The target is small ribosomal subunit protein uS8, an RNA-binding component of the ribosome. The site was an exposed face of its beta sheet and the adjoining loops, against which a 70-residue minibinder laid two helices.

Target sequence: MITDPIANVVCQINNAIRVKQKEATFYSSKVIKSILQIFEDEGYIEGFVHKTSETGISVATVFFKYKDGVSAIRGIKRVSKPGYRVYCKAKNLPIVMNGMGTAIISTNQNVMGEKESRKLNLGGEVLLHIW

Starting binder: MKIEDEVIYMALKLMSKKASSEKEFKKGFKEFEKKEKEFLKELKKLKNEEEQRKLMIKFLEKFAKSLKKQ

The predicted pose of the binder on its target:
Amino acid sequence: MITDPIANVVCQINNAIRVKQKEATFYSSKVIKSILQIFEDEGYIEGFVHKTSETGISVATVFFKYKDGVSAIRGIKRVSKPGYRVYCKAKNLPIVMNGMGTAIISTNQNVMGEKESRKLNLGGEVLLHIW
Amino acid sequence: MKIEDEVIYMALKLMSKKASSEKEFKKGFKEFEKKEKEFLKELKKLKNEEEQRKLMIKFLEKFAKSLKKQ
């Protein structure tokens, strides 16, 4: 039973890049769509397709980016979990890999990377790190 | 998970297998969306889940075949 859809996506991405798959397809959500958009904007993936059914269930396909057989995603880690949430204030926004990576923050406005969250002086739930 | 959701998942998986690029995938996705409307109309006429699943399988087989043509 899947109680953490974001963790499921993180796991599927890790599995896919480990075996150097071109793409991965998985069930999605509005939050996951926002995460994938940030991944694309930050250059971690080539792109994605997202479709929501009439019943409200979403599915996404992500296209991975590789250079010389090496994934643009060097690592991805679930941070906040349903059984143990992780929050931060704007003053304490995480810095991933000395700024070479990205923390995804769920704020009261929207889901964004830590740099944008810092500019807007917003804190929130730390969903994941990607580098 | 309802047939309406499963058909989307299966269609995306089929396009992943057939497409050689993201551009080609997105082209097939547009075709899926056009054909999906007719599929959903026919699906709603059926009450039996077994018949609905057979319809889905037949639709997906036809869609997979159409992906060869561009």

All structures and binding outcomes here were computed, and none was measured. Each round made one or two swaps in the current lead, initially the starting binder, and was judged against it.

## Round 1: L12I

Predicted affinity decreased sharply with L12I, in the first helix. Leucine had rested against target T25 and V59, whereas the variant could not be placed reliably on the target. Isoleucine branches closer to the backbone and may have fitted that spot poorly despite its similar hydrophobicity.

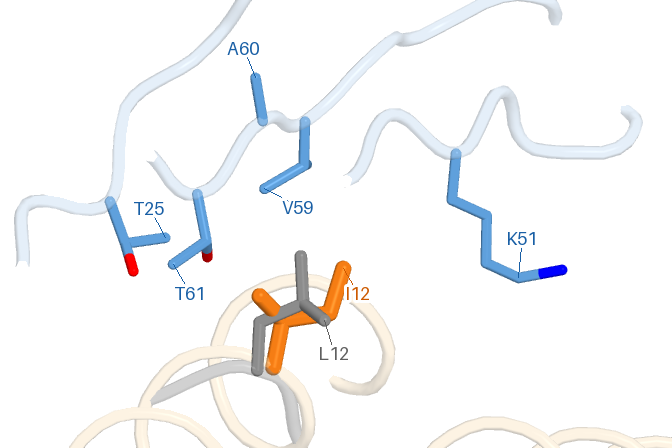
L12I near target T25, V59 and T61, with the old side chain gray, the new one orange and target residues blue. Throughout, dashed lines are the polar contacts of just the one model drawn; a bond that most other predictions lack is treated as absent in the text.

## Round 2: Y9S/F25R

Computed binding fell steeply with Y9S/F25R. Binder Y9 had covered target T25, Y27 and V59, while F25, in the second helix, had covered V49, T61 and F63. No dependable binding mode remained. Shrinking one aromatic residue and putting a charge in place of the other could each have disrupted the hydrophobic contact.

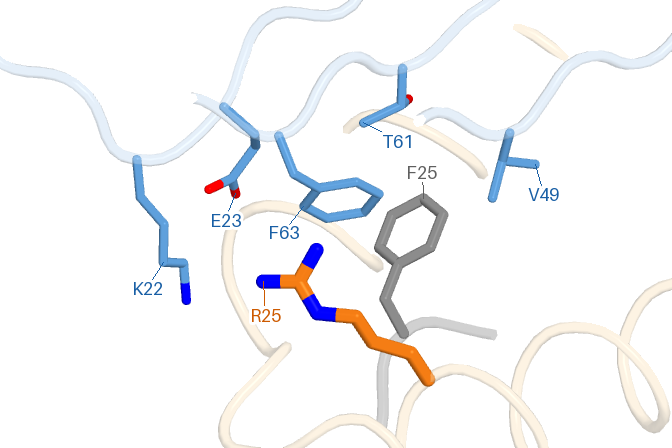
F25R near target V49, T61 and F63, with the variant laid onto the earlier design's pose.

## Round 3: D5Y/E22V

D5Y/E22V was predicted to be harmful. Binder D5 had hydrogen-bonded to target S53 and T55; tyrosine gave up those bonds, kept contact with I57 and reached Y27 and V59, which binder M1 and Y9 respectively stopped touching. V22 stayed on target F63 and removed a negative charge beside E46. The lost hydrogen bonds may have outweighed that relief, though the swaps were not separated.

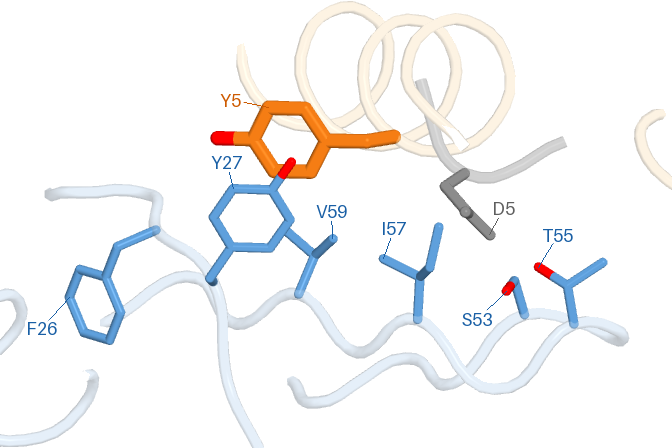
D5Y among target Y27, S53, T55, I57 and V59.

## Round 4: E6K

E6K left predicted affinity essentially unchanged and was not kept. Neither side chain at this first-helix position made lasting contact with the target, which probably explains why charge reversal was tolerated. A hydrogen bond from binder S16 to target E23 disappeared at no evident cost.

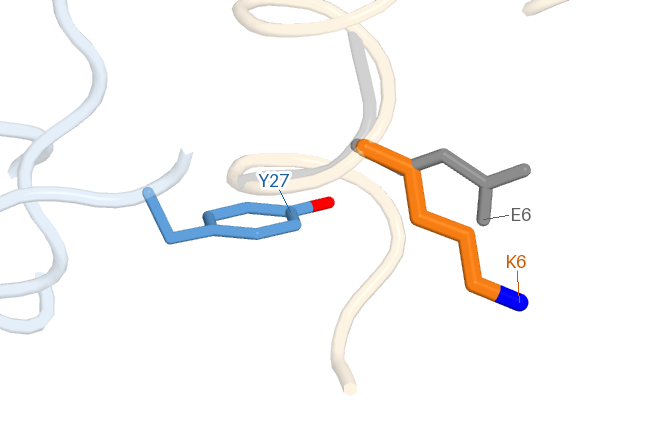
E6K, with target Y27.

## Round 5: K13Q/K44S

With K13Q/K44S, computed binding went down. Glutamine lay against target T25 as lysine had, but S44, on the second helix, lost the salt bridge to target E54 and found no replacement. That missing charge pair was the more visible explanation, although K13Q may have contributed.

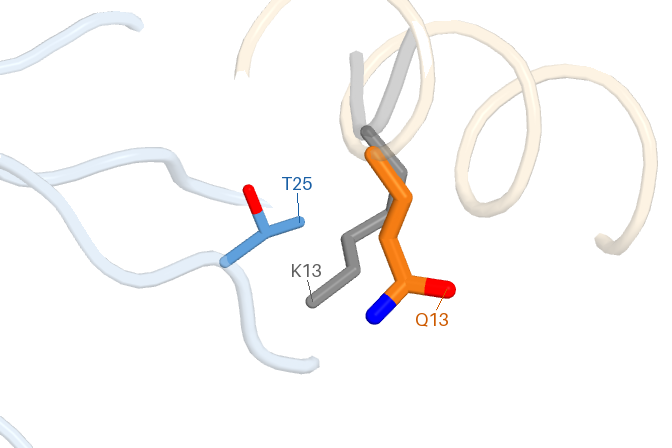
K13Q beside target T25.

## Round 6: E36G

E36G was predicted to be very harmful. The second-helix glutamate had formed a salt bridge with target K51, and with glycine the model could not settle on a bound arrangement. Besides removing the charge, glycine tends to destabilize helices, so the damage may have extended to the fold.

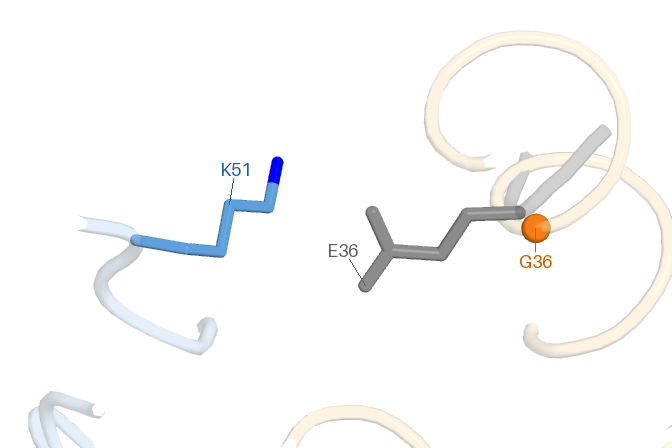
E36G opposite target K51.

## Round 7: E22L

Predicted affinity increased with E22L, which became the current lead. Near the start of the second helix, glutamate had touched target F63 while sitting close to the similarly charged E46. Leucine nestled against E46, G47 and F63, plausibly replacing repulsion with a fuller nonpolar fit. The gain came despite binder L12 leaving target T25 and S16 losing its hydrogen bond to E23.

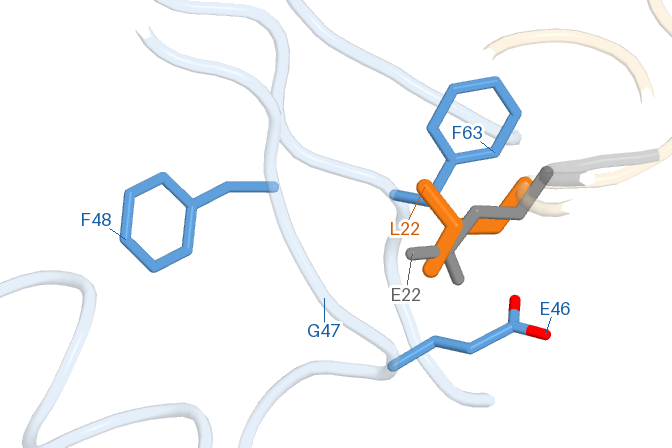
E22L beside target E46, G47 and F63.

## Round 8: E4D/E36L

E4D/E36L lowered computed binding. Binder E4 had only grazed target S53, whereas aspartate sat near the negative charge of E54. L36 gave up the salt bridge and scarcely reached target K51. Either electrostatic change could have hurt. Leucine suits a helix, which may be why this variant suffered less than the glycine one.

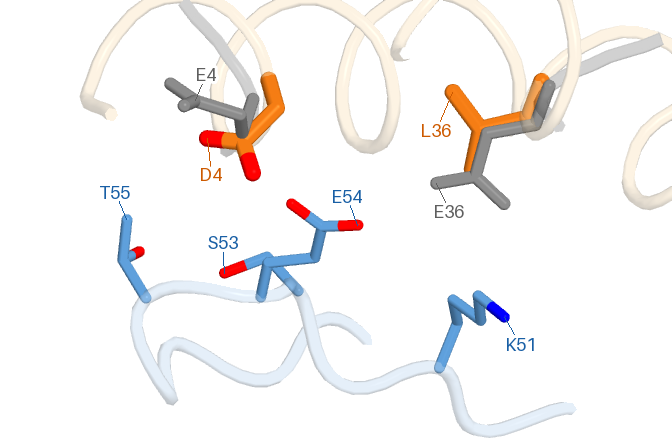
E4D and E36L near target K51, S53 and E54.

## Round 9: F25I

F25I brought a large decrease in predicted affinity. Isoleucine still met target V49 and F63 but no longer reached T61, and binder L40 lost contact with target E54. A shorter, beta-branched side chain apparently could not fill the space the phenyl ring had occupied.

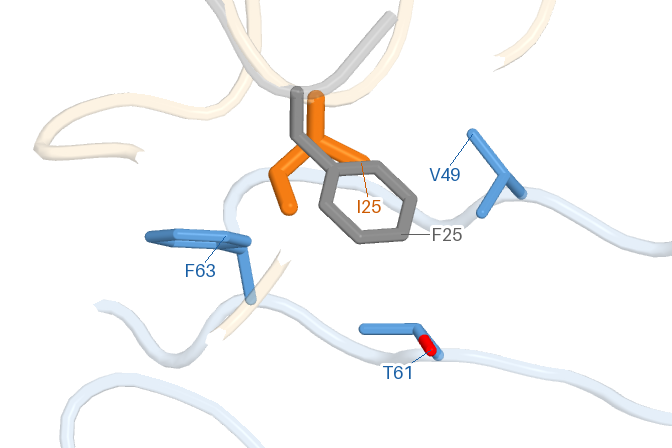
F25I over target V49, T61 and F63.

## Round 10: F25M/L40Q

F25M/L40Q was predicted to be harmless, but the current lead stood. Methionine preserved the contacts with target V49, T61 and F63, suggesting that position 25 needed nonpolar reach more than an aromatic ring. Q40 let go of target E54, binder K26 left V49, and S16 regained its hydrogen bond to E23, with no net effect.

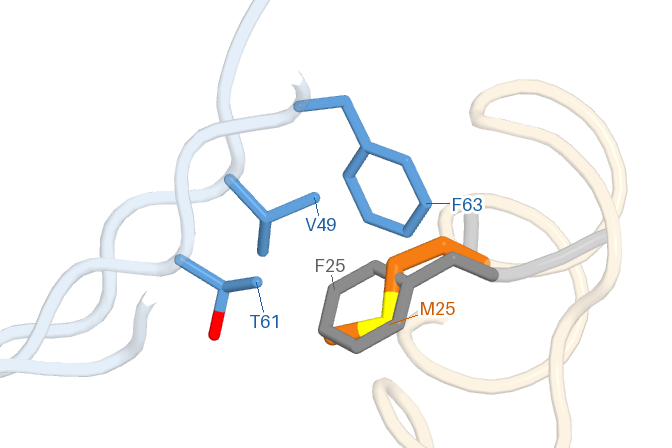
F25M across target V49, T61 and F63.

## Round 11: F29Y

Computed binding held steady with F29Y, which was not carried forward. Tyrosine lay against target V49 and K51 just as phenylalanine had, so this second-helix position seemed to have room for a hydroxyl without profiting from it.

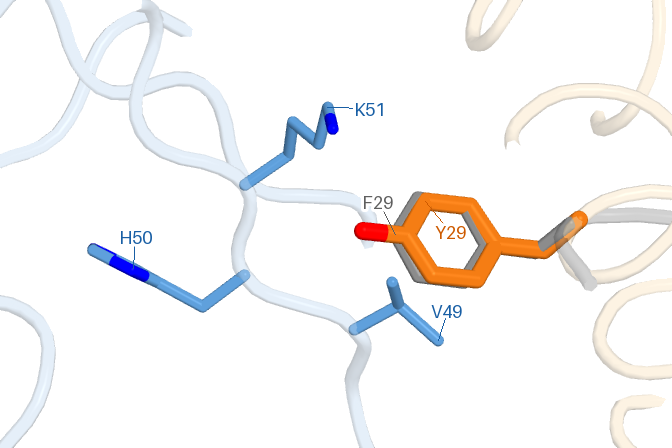
F29Y alongside target V49, H50 and K51.

## Round 12: Y9M

Y9M made no real difference to predicted affinity and was set aside. Methionine kept target Y27 and V59 and exchanged T25 for F26, while binder L12 returned to T25. A long, flexible hydrophobic side chain appeared to be an adequate substitute for the ring.

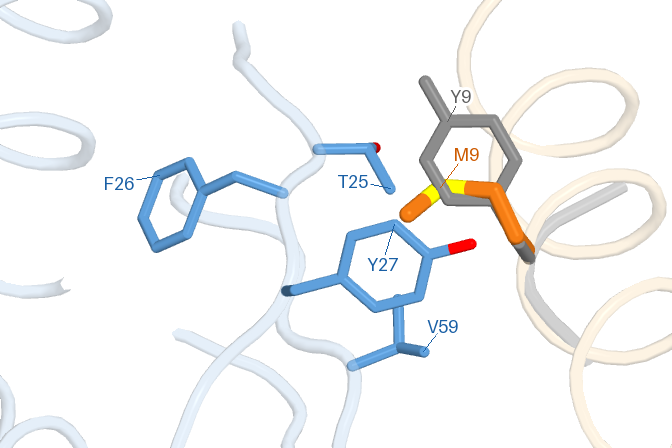
Y9M near target T25, F26, Y27 and V59.

## Round 13: F29R

Computed binding dropped heavily with F29R. Arginine still touched target V49 but abandoned K51, which binder F32 contacted instead. Binder K13 and L40 also lost their contacts with target T25 and E54. Since tyrosine had been tolerated, a likely cause was the positive charge introduced beside the target's lysine.

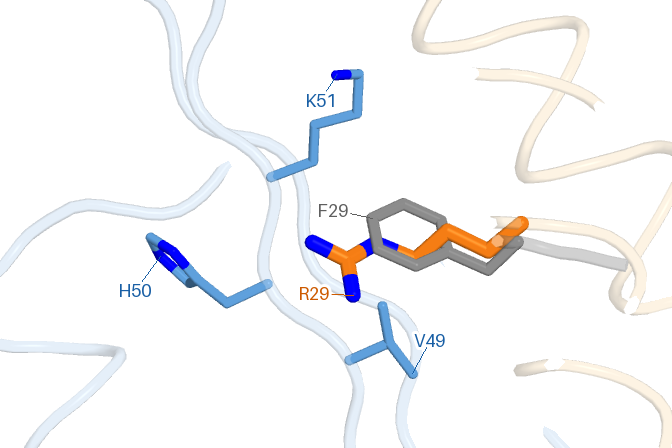
R29 from the F29R swap, with target V49, H50 and K51.

## Round 14: I8L/F29L

I8L/F29L was predicted to be neutral and was not adopted. In the first helix, L8 kept isoleucine's contacts with target K51, S53 and V59 and added T52. L29 only brushed V49 and K51, while binder S16 gained hydrogen bonds to target E23 and T25. Gains may have offset losses, or both positions may simply have accepted leucine.

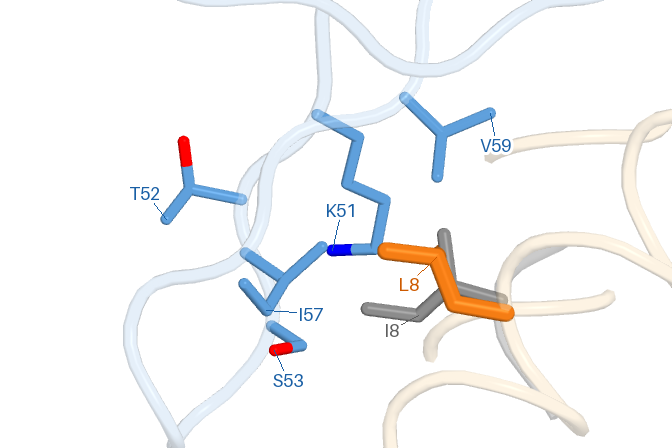
I8L near target K51, T52, S53 and V59.

## Round 15: L22A

Predicted affinity decreased greatly with L22A. Alanine retained contact with target E46 and F63 but fell short of G47. Because it was just as uncharged as leucine, the result suggested that filling this space mattered, beyond any relief from repulsion.

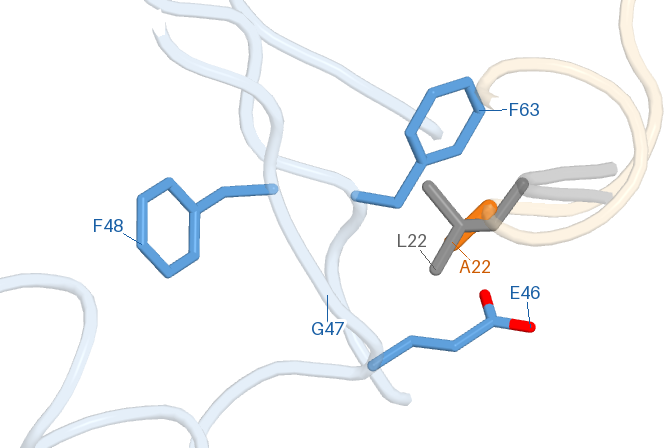
L22A facing target E46, G47 and F63.

## Round 16: I8V/L12F

Computed binding went up with I8V/L12F, and this variant became the current lead. V8 held the same target partners as isoleucine: K51, S53 and V59. Where L12 had rested only on V59, phenylalanine spread across V49, K51, V59, A60 and T61, although binder Y9 lost T25. The ring's broader coverage was a plausible cause, perhaps with the smaller valine making room, but neither swap was tried alone.

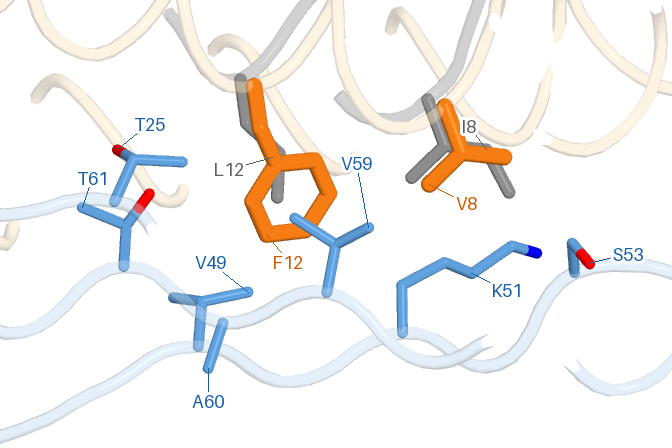
L12F and I8V against target V49, K51, S53, V59, A60 and T61.

## Round 17: S21D

S21D was predicted to have little effect, and serine was retained. In the loop between the helices, both residues made only glancing contact with target F63, probably too little for the added charge to matter. Neighboring binder L22 slipped off target E46 without an apparent penalty.

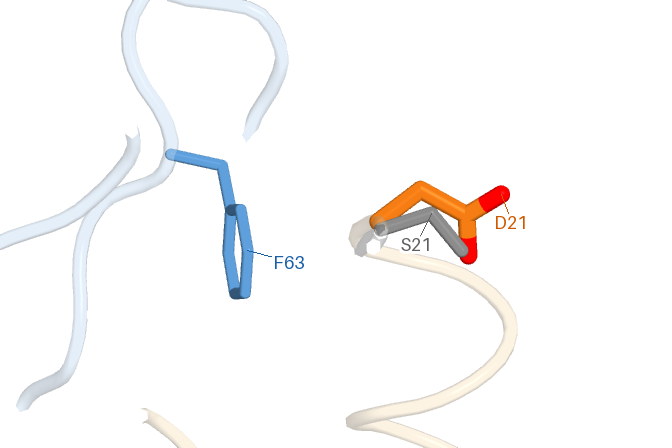
S21D near target F63.

## Round 18: L22A/K26N

L22A/K26N sent computed binding far down. A22 touched only target F63, losing E46 and G47. N26 exchanged lysine's contact with target V49 for a hydrogen bond to K51. Binder F29 also left V49, and the K44 salt bridge to target E54 broke. L22A alone had been very damaging in an earlier lead, so it may have accounted for much of this loss.

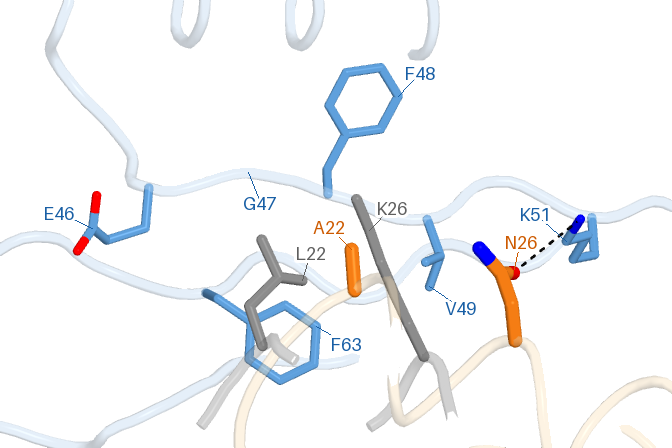
L22A and K26N near target E46, G47, V49, K51 and F63.

## What the predictions favor

The best design came from round 16 and carried I8V/L12F/E22L. Its predicted affinity was far above that of the starting binder, and its interface was modelled with confidence.

Final binder: MKIEDEVVYMAFKLMSKKASSLKEFKKGFKEFEKKEKEFLKELKKLKNEEEQRKLMIKFLEKFAKSLKKQ

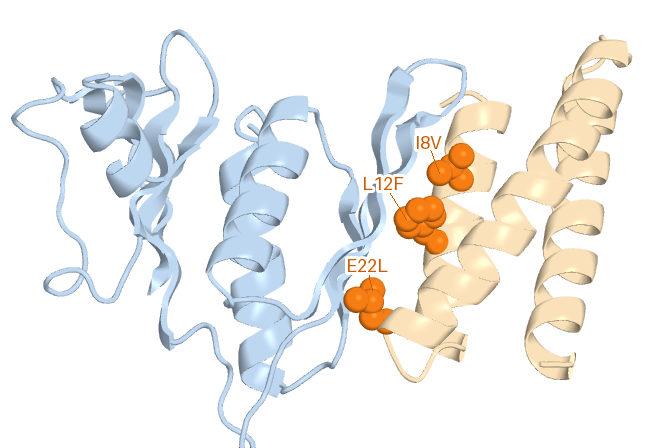
The final complex, with the target pale blue, the binder pale orange and side chains that differ from the start as orange spheres.

The predictions favor broad nonpolar coverage of target V49, V59, T61 and F63. At binder position 12 that meant phenylalanine, paired with valine at 8. Position 22 favored leucine, which reached target G47 without putting an acid beside E46. Position 25 accepted phenylalanine or, alongside L40Q, methionine. Position 9 took tyrosine or methionine, and 29 took phenylalanine, tyrosine or, alongside I8L, leucine.

Around this core, the predictions favor keeping the polar partners: binder D5 for target S53 and T55, E33 and E36 for K51, and K44 for E54. The evidence for D5 and K44 came from paired swaps, and E33 was never varied. Positions 6 and 21 tolerated changes in charge.

The choices to avoid, by these predictions, are isoleucine at 12 or 25, alanine at 22, arginine at 29 and glycine at 36. At the core, hydrophobicity alone was not enough: the favored side chains also had the length and shape to cover the sheet.